The target was the bacterial Fe-S assembly protein IscX.

Target sequence: MTRPIPHPASRFSWDNETAIVRALEAAYPRVSRFNLTPEKLEEMIRSLPGFMNGSGPPDDDIFNRLIIQWIDLDEDDDDGRWDAGA

Starting binder: SARARRSFAVNWHVTQAAQAILAGMPVKPKDSADEIATSITRTAVSETRKRLAAEIGDAELEEILAKVEKDGLTIIRKLVRRKKRQ

Predicted starting complex, target first:
Amino acid sequence: MTRPIPHPASRFSWDNETAIVRALEAAYPRVSRFNLTPEKLEEMIRSLPGFMNGSGPPDDDIFNRLIIQWIDLDEDDDDGRWDAGA
Amino acid sequence: SARARRSFAVNWHVTQAAQAILAGMPVKPKDSADEIATSITRTAVSETRKRLAAEIGDAELEEILAKVEKDGLTIIRKLVRRKKRQ
């Protein structure tokens, strides 16, 4: 009796940007976020565990918003000029 | 959607142009990352406009570039900060 029971991971789709970004961070910690082509980024998102491909991207800016959010997670802010945020 | 991919492709081209400019730029620890990033972003947007003018309709390209310039500044500021740390 050792077969693991499949658990549905948290299910998410294009309308949960926070979940996508967290999943990207967990799945691709070493991928360069500055050099991703549109085709590669979409492929990576659609391959995330728990991602549901019910419909296509909801608007024209979704990939730009996601990449910005993901890049914001990557960088530390030790540069003196940004230690207060914004 | 094709429009979402085009919007991110414009962002990708701006980022690629900015990386090329930054690679050839001496950046000193005391330089203002925000001033450098602003200057690079403006140039990268101009180069991208020229590169894509024949591939994307003028109105669509300008709409995308207006949005990407803000997002590109965020990305490019992080690239400049990374170079300053080197």

The structures were computer models, and whether a swap helped, hurt or left binding alone was also a computed judgment, not a laboratory measurement.

The first mutant changed one residue in the binder's first helix: tryptophan 12 to tyrosine. It was a better predicted binder than the starting design, so it became the running best. Trp12 had made a hydrogen bond to the backbone of the target's Asn35 and rested against Thr37. Tyr12 gave up that hydrogen bond but lay against Asn35, Leu36 and Thr37. Nearby, the binder's Asn11 and Gln16 lost hydrogen bonds to Asn64 and Asn35. The gain may reflect a smaller aromatic ring settling more comfortably among those target residues.

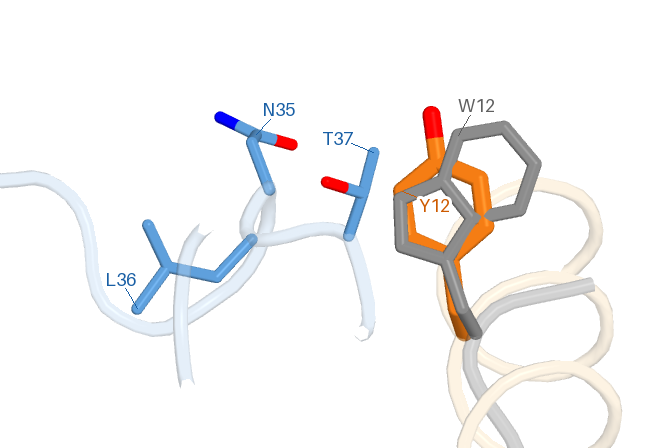
Tryptophan 12 to tyrosine, with the old side chain in gray, the new one in orange and the target's Asn35, Leu36 and Thr37 in blue. Each close-up shows one of several predicted models, with close polar atoms joined by dashes; the description keeps to bonds found in a majority of the models.

The next mutant carried two swaps, serine 7 to valine in helix 1 and leucine 79 to isoleucine in helix 3. Together they made a poorer predicted binder, and the running best stayed in place. Ser7 had hydrogen-bonded to the target's Asn64; Val7 touched Asp60 instead. Ile79 kept Leu79's contact with the target's Phe34. Elsewhere, the binder's Arg82 ended up near the target's Arg33, like charge facing like. A plausible reason for the drop is that valine's side chain cannot hydrogen-bond, though the pairing leaves the blame unassigned.

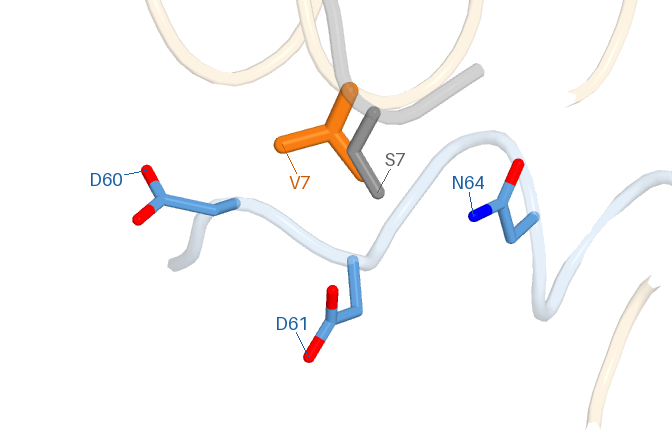
Serine 7 to valine, shown with the target's Asp60, Asp61 and Asn64.

Then came phenylalanine 8 to methionine, combined with lysine 78 to histidine. This mutant was predicted to diminish binding and was set aside. Phe8 had sat among the target's Thr37, Pro38, Leu41, Phe63, Asn64 and Ile67. Met8 held most of that group, losing Asn64 and picking up Leu36. His78 still touched Phe34 and Ile71 but no longer reached Asp72, and the binder's Arg82 lost its salt bridge with Asp74. Asn11 did gain a hydrogen bond to Asn64. Losing an aromatic ring at position 8 may have mattered, but the two swaps were not tested apart.

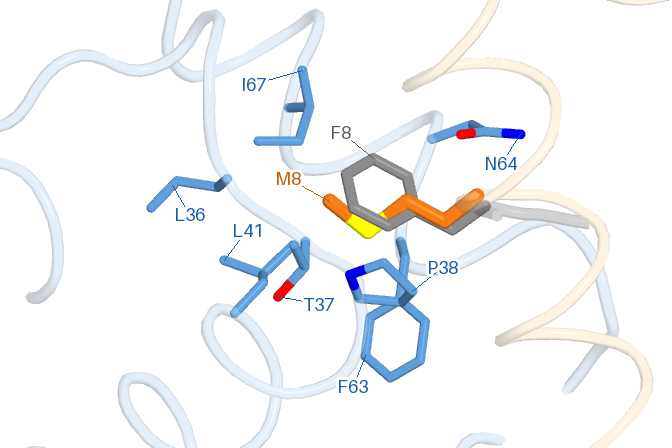
Phenylalanine 8 to methionine, shown with the target's Leu36, Thr37, Pro38, Leu41, Phe63, Asn64 and Ile67.

Another pair followed in helix 3: lysine 78 to methionine and arginine 85 to alanine. Predicted binding fell, and the running best was unchanged. Lys78 had touched the target's Phe34, Ile71 and Asp72; Met78 kept only Ile71 and added Glu75. Position 85 had no lasting contact with the target before or after. In helix 1, Arg3 lost its salt bridge with Asp60 and Arg5 its contact with Pro38, while Asn11 and Gln16 gained hydrogen bonds. One likely factor is that both swaps removed positive charge from a binder facing many acidic residues.

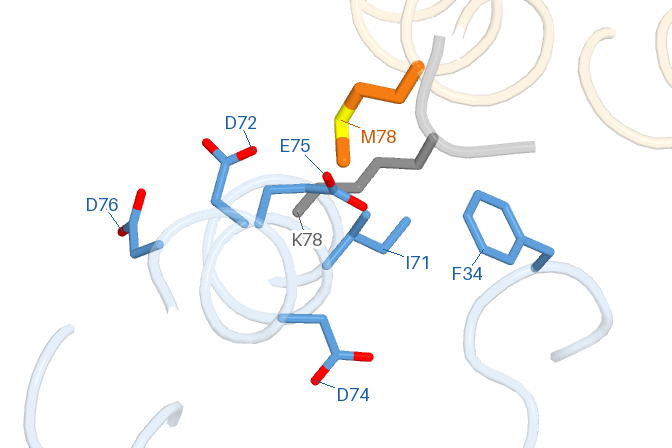
Lysine 78 to methionine, shown with the target's Phe34, Ile71, Asp72, Asp74, Glu75 and Asp76.

Aspartate 71 to serine was tried with arginine 82 to lysine, again in helix 3. The result was a poorer predicted binder, so neither swap was kept. Ser71 touched the target's Ile68 just as Asp71 had. At position 82, the contact with Phe34 survived, but the salt bridge to Asp74 did not. Lysine carries the same positive charge as arginine, so charge alone does not explain that loss; arginine's broader charged group may simply have suited the spot better.

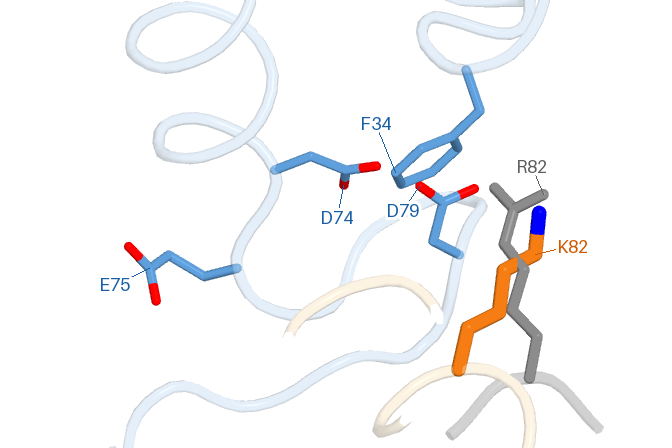
Arginine 82 to lysine, shown with the target's Phe34, Asp74, Glu75 and Asp79.

The next mutant joined threonine 15 to tryptophan with aspartate 71 to tyrosine. It was a far poorer predicted binder, and the running best carried on. Thr15 had touched the target's Phe34, and Asp71 had touched Ile68. With both swaps in place, the model could not settle on a trustworthy arrangement of the two proteins, so there were no new contacts to interpret. Both incoming side chains are much bulkier than the ones they replaced, and crowding is a reasonable suspicion, but no more than that.

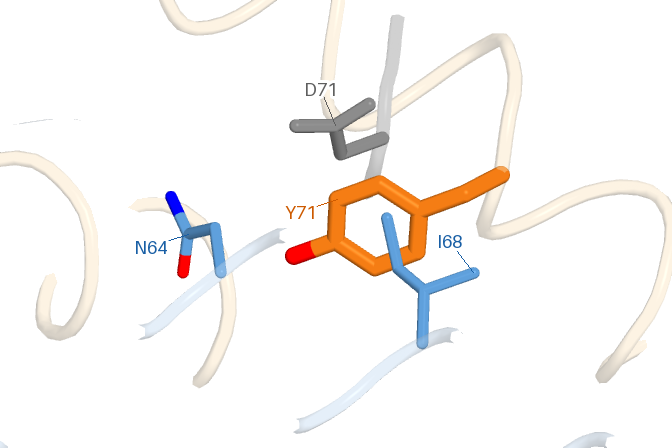
Aspartate 71 to tyrosine, shown with the target's Asn64 and Ile68.

Arginine 5 to lysine and glutamine 19 to methionine were then made together in helix 1. Predicted binding dropped sharply, and both swaps were dropped. Lys5 preserved what Arg5 had done, touching the target's Pro38 and forming a salt bridge with Glu42. Gln19, by contrast, had hydrogen-bonded to Asn35 and to the backbone of Phe34, while Met19 only rested against Phe34. Tyr12 also lost Thr37, and Arg82 its salt bridge with Asp74, despite new hydrogen bonds from Asn11 and Gln16. The contacts point toward position 19, where methionine's side chain could not replace glutamine's hydrogen bonds, but the pair does not prove it.

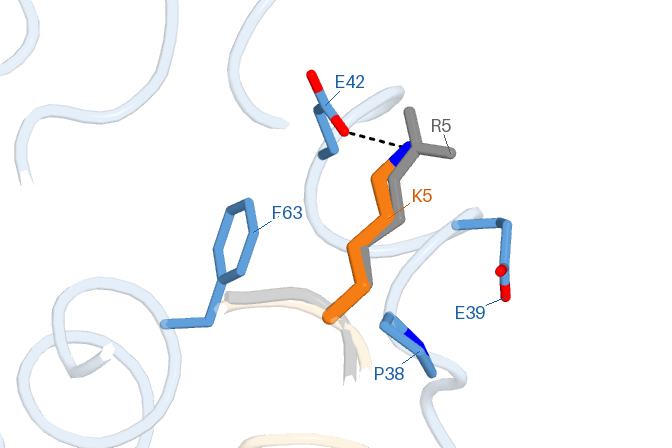
Arginine 5 to lysine, shown with the target's Pro38, Glu39, Glu42 and Phe63.

A lone swap came next, isoleucine 75 to lysine in helix 3. It was a far poorer predicted binder than the running best. Strikingly, Lys75 touched the same target residues as Ile75: Phe34, Ile68 and Ile71. Asn11, Gln16 and Lys78 even gained hydrogen bonds, though Asp71 lost Ile68 and Lys78 lost Asp72. With no partner swap to share the blame, the likeliest reading is that a charged side chain is costly against such a greasy patch, even when the list of neighbors looks the same.

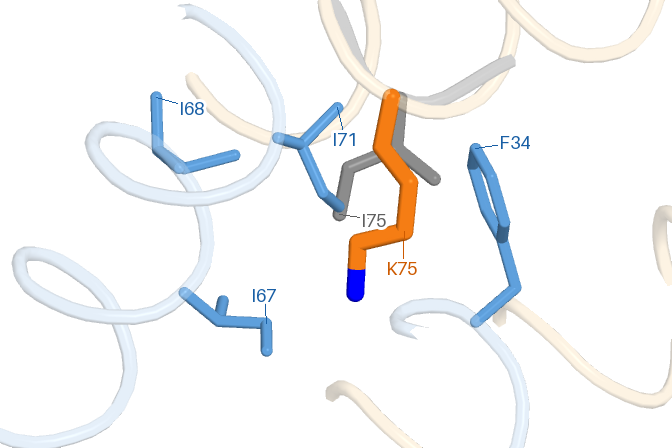
Isoleucine 75 to lysine, shown with the target's Phe34, Ile67, Ile68 and Ile71.

Arginine 5 to lysine returned, this time alongside phenylalanine 8 to tyrosine. This mutant was predicted to boost binding, and both swaps went into the running best. Lys5 kept the salt bridge with the target's Glu42 and touched Phe63 rather than Pro38. Tyr8 stayed among Thr37, Pro38, Leu41, Phe63 and Ile67, exchanged Asn64 for Leu36, and added a hydrogen bond to Leu36's backbone. Asn11 and Gln16 gained hydrogen bonds too. Tyrosine may have helped by keeping the aromatic ring while adding a polar group, but the share owed to each swap is unknown.

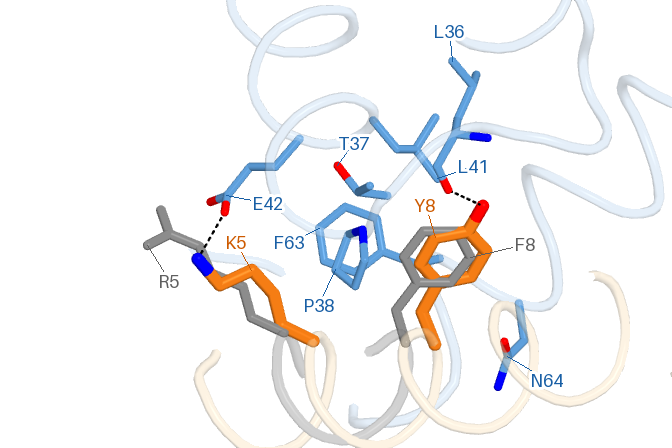
Phenylalanine 8 to tyrosine and arginine 5 to lysine, shown with the target's Leu36, Thr37, Pro38, Leu41, Glu42, Phe63 and Asn64.

The neighboring pair serine 7 to lysine and tyrosine 8 to threonine was tested on that improved design. It was a much poorer predicted binder, and the running best held. Ser7 had been hydrogen-bonded to the target's Asn64, and Tyr8 had its broad set of contacts around Leu36 and Phe63. The mutant gave no dependable model of the complex, so what replaced them cannot be said. Threonine is far smaller than tyrosine and has no ring, which may have left that region poorly filled.

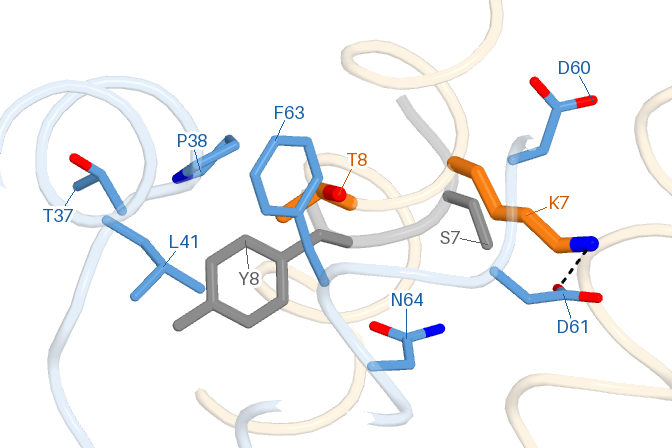
Tyrosine 8 to threonine and serine 7 to lysine, shown with the target's Thr37, Pro38, Leu41, Asp60, Asp61, Phe63 and Asn64.

Alanine 4 to serine was paired with glutamine 16 to threonine. Predicted binding fell heavily, and the running best did not change. Ser4 touched the target's Asp60 and Phe63, exactly as Ala4 had. Gln16 had hydrogen-bonded to Asn35 and to the backbone of Phe34; Thr16 made no lasting contact at all. Threonine's shorter side chain probably could not reach, making position 16 the more suspect half of an unseparated pair.

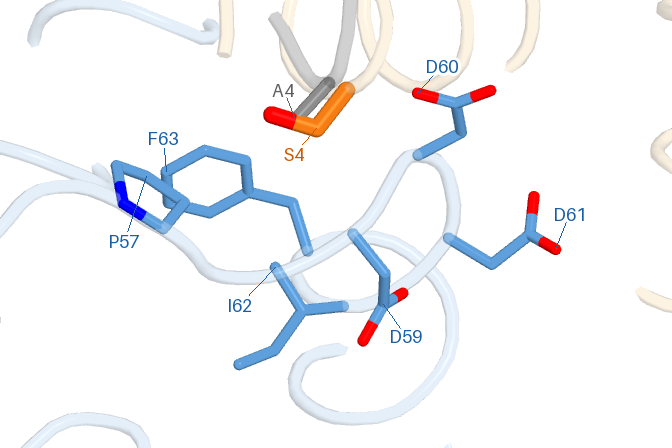
Alanine 4 to serine, shown with the target's Pro57, Asp59, Asp60, Asp61, Ile62 and Phe63.

Next, arginine 3 became tyrosine and lysine 67 became histidine. The mutant was a far poorer predicted binder and went no further. Arg3 had formed a salt bridge with the target's Asp60, and Lys67 one with Asp61. Tyr3 still touched Asp60, but without the salt bridge, and His67 made only faint contact with Asp61. Tyr8 gained a contact with Asn64. The drop fits the loss of positive charge opposite two neighboring aspartates, though how much each position contributed remains open.

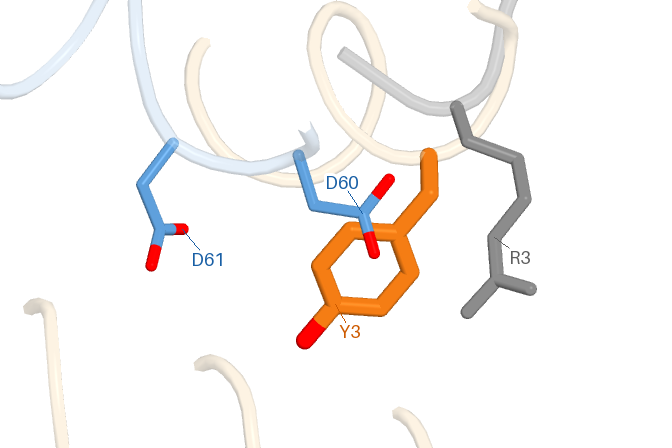
Arginine 3 to tyrosine, shown with the target's Asp60 and Asp61.

Alanine 9 to glycine was made by itself. Predicted binding was essentially unchanged, and the running best kept its alanine. Ala9 had only a marginal contact with the target's Pro38, and so did Gly9. The swap removes just a small methyl group from a place with little to lose, which probably explains the flat result.

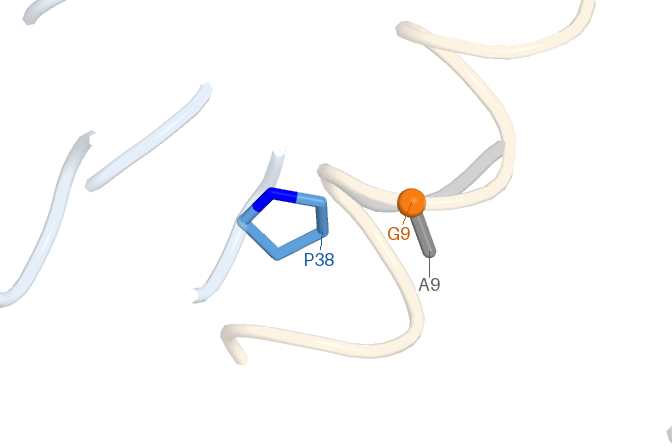
Alanine 9 to glycine, shown with the target's Pro38.

Asparagine 11 to leucine was combined with lysine 78 to histidine. This mutant was a better predicted binder, and both swaps joined the running best. Asn11 had touched and hydrogen-bonded to the target's Asn64; Leu11 kept only the touch. Lys78 had hydrogen-bonded to the backbones of Ile71 and Asp74, whereas His78 hydrogen-bonded to Asp72 and still lay against Phe34 and Ile71. The contacts do not clearly account for the gain. They do show that histidine 78, seen earlier in a losing pair, could also belong to a winning one.

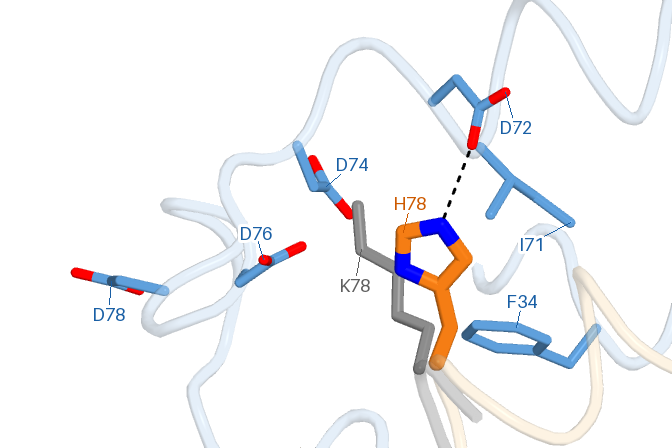
Lysine 78 to histidine, shown with the target's Phe34, Ile71, Asp72, Asp74, Asp76 and Asp78.

Tyrosine 8 to tryptophan then came with leucine 79 to phenylalanine. Together they were predicted to diminish binding severely, and the running best stood. Trp8 kept the hydrogen bond to the backbone of the target's Leu36 and its contacts with Leu36, Thr37 and Pro38, but lost Leu41, Phe63 and Ile67. Phe79 held on to Phe34 and added the target's Trp82. Lys5 lost Phe63, Tyr12 lost Thr37, and Gln19 lost its hydrogen bond to Phe34's backbone. Tryptophan's larger ring system may have been too big for the site, although the swap at 79 clouds the verdict.

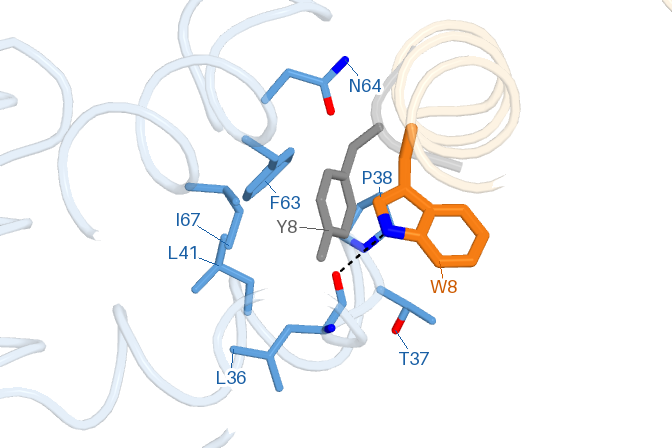
Tyrosine 8 to tryptophan, shown with the target's Leu36, Thr37, Pro38, Leu41, Phe63, Asn64 and Ile67.

Arginine 3 to leucine was joined by leucine 11 to glutamine. The outcome was a poorer predicted binder, and neither swap was adopted. Leu3 still touched the target's Asp60 but could not form Arg3's salt bridge. Gln11 touched Asn64, as Leu11 had. There were gains: Ser1 reached Pro57, and Tyr8 touched Asn64 and hydrogen-bonded to it through its own backbone. The lost charge pair at position 3 is a plausible cause, but not an isolated one.

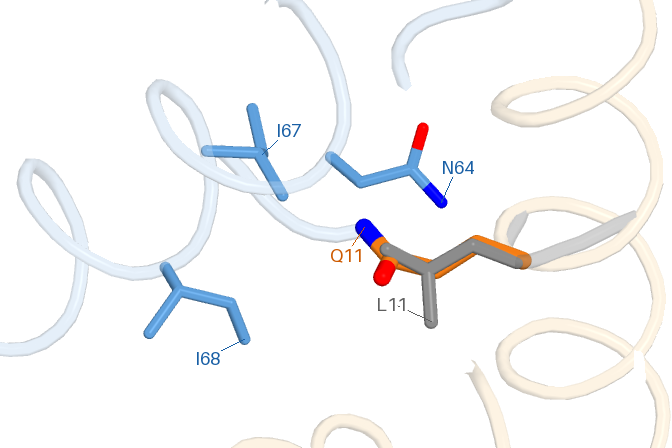
Leucine 11 to glutamine, shown with the target's Asn64, Ile67 and Ile68.

That left the mutant with leucine 11 and histidine 78 as the overall best. It also carried lysine 5, tyrosine 8 and tyrosine 12, and was a far better predicted binder than the starting design.

Final binder: SARAKRSYAVLYHVTQAAQAILAGMPVKPKDSADEIATSITRTAVSETRKRLAAEIGDAELEEILAKVEKDGLTIIRHLVRRKKRQ

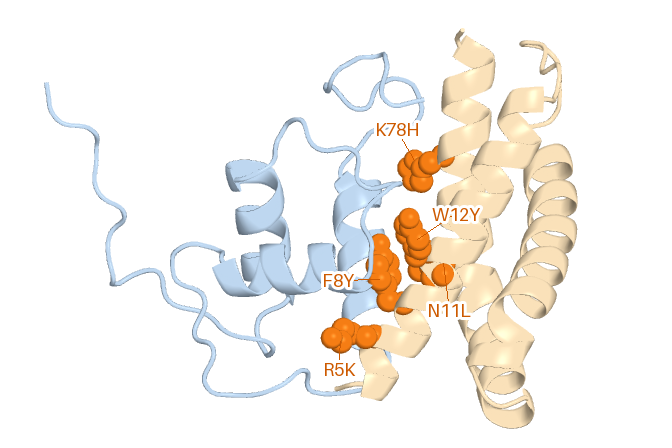
The whole final complex, with the target in pale blue, the binder in pale orange, and the side chains that differ from the start as orange spheres.

So what does this target want from a binder? The predictions favor two helices doing different jobs.

On helix 1, position 8 calls for an aromatic ring of moderate size among the target's Leu36, Thr37, Pro38, Leu41, Phe63 and Ile67. Tyrosine was in the best design; methionine, threonine and tryptophan all appeared in losing pairs. Position 12 favored tyrosine over tryptophan, and that swap was tested alone. Positions 3 and 5 suit positive side chains, facing Asp60 and Glu42; at 5, either arginine or lysine kept the salt bridge. Glutamines at 16 and 19 and serine at 7 supply hydrogen bonds to Phe34's backbone, Asn35 and Asn64, and every pair that replaced one of them lost ground. Leucine at 11 was part of a gain, but its own effect is unproven.

On helix 3, position 75 should stay greasy against Phe34, Ile68 and Ile71: lysine there, tested alone, was predicted to be very costly. Lysine at 67 and arginine at 82 look worth keeping near the acidic residues, though both were changed only in pairs. Position 78 accepted histidine in the best design, while methionine appeared in a losing pair. Leucine at 79 is the cautious choice beside Phe34.

The things to avoid, then, are charge buried against the greasy patch, loss of positive charge opposite the aspartates and glutamates, and, more tentatively, bulky replacements at 15 and 71. Position 9 seems forgiving, at least of glycine.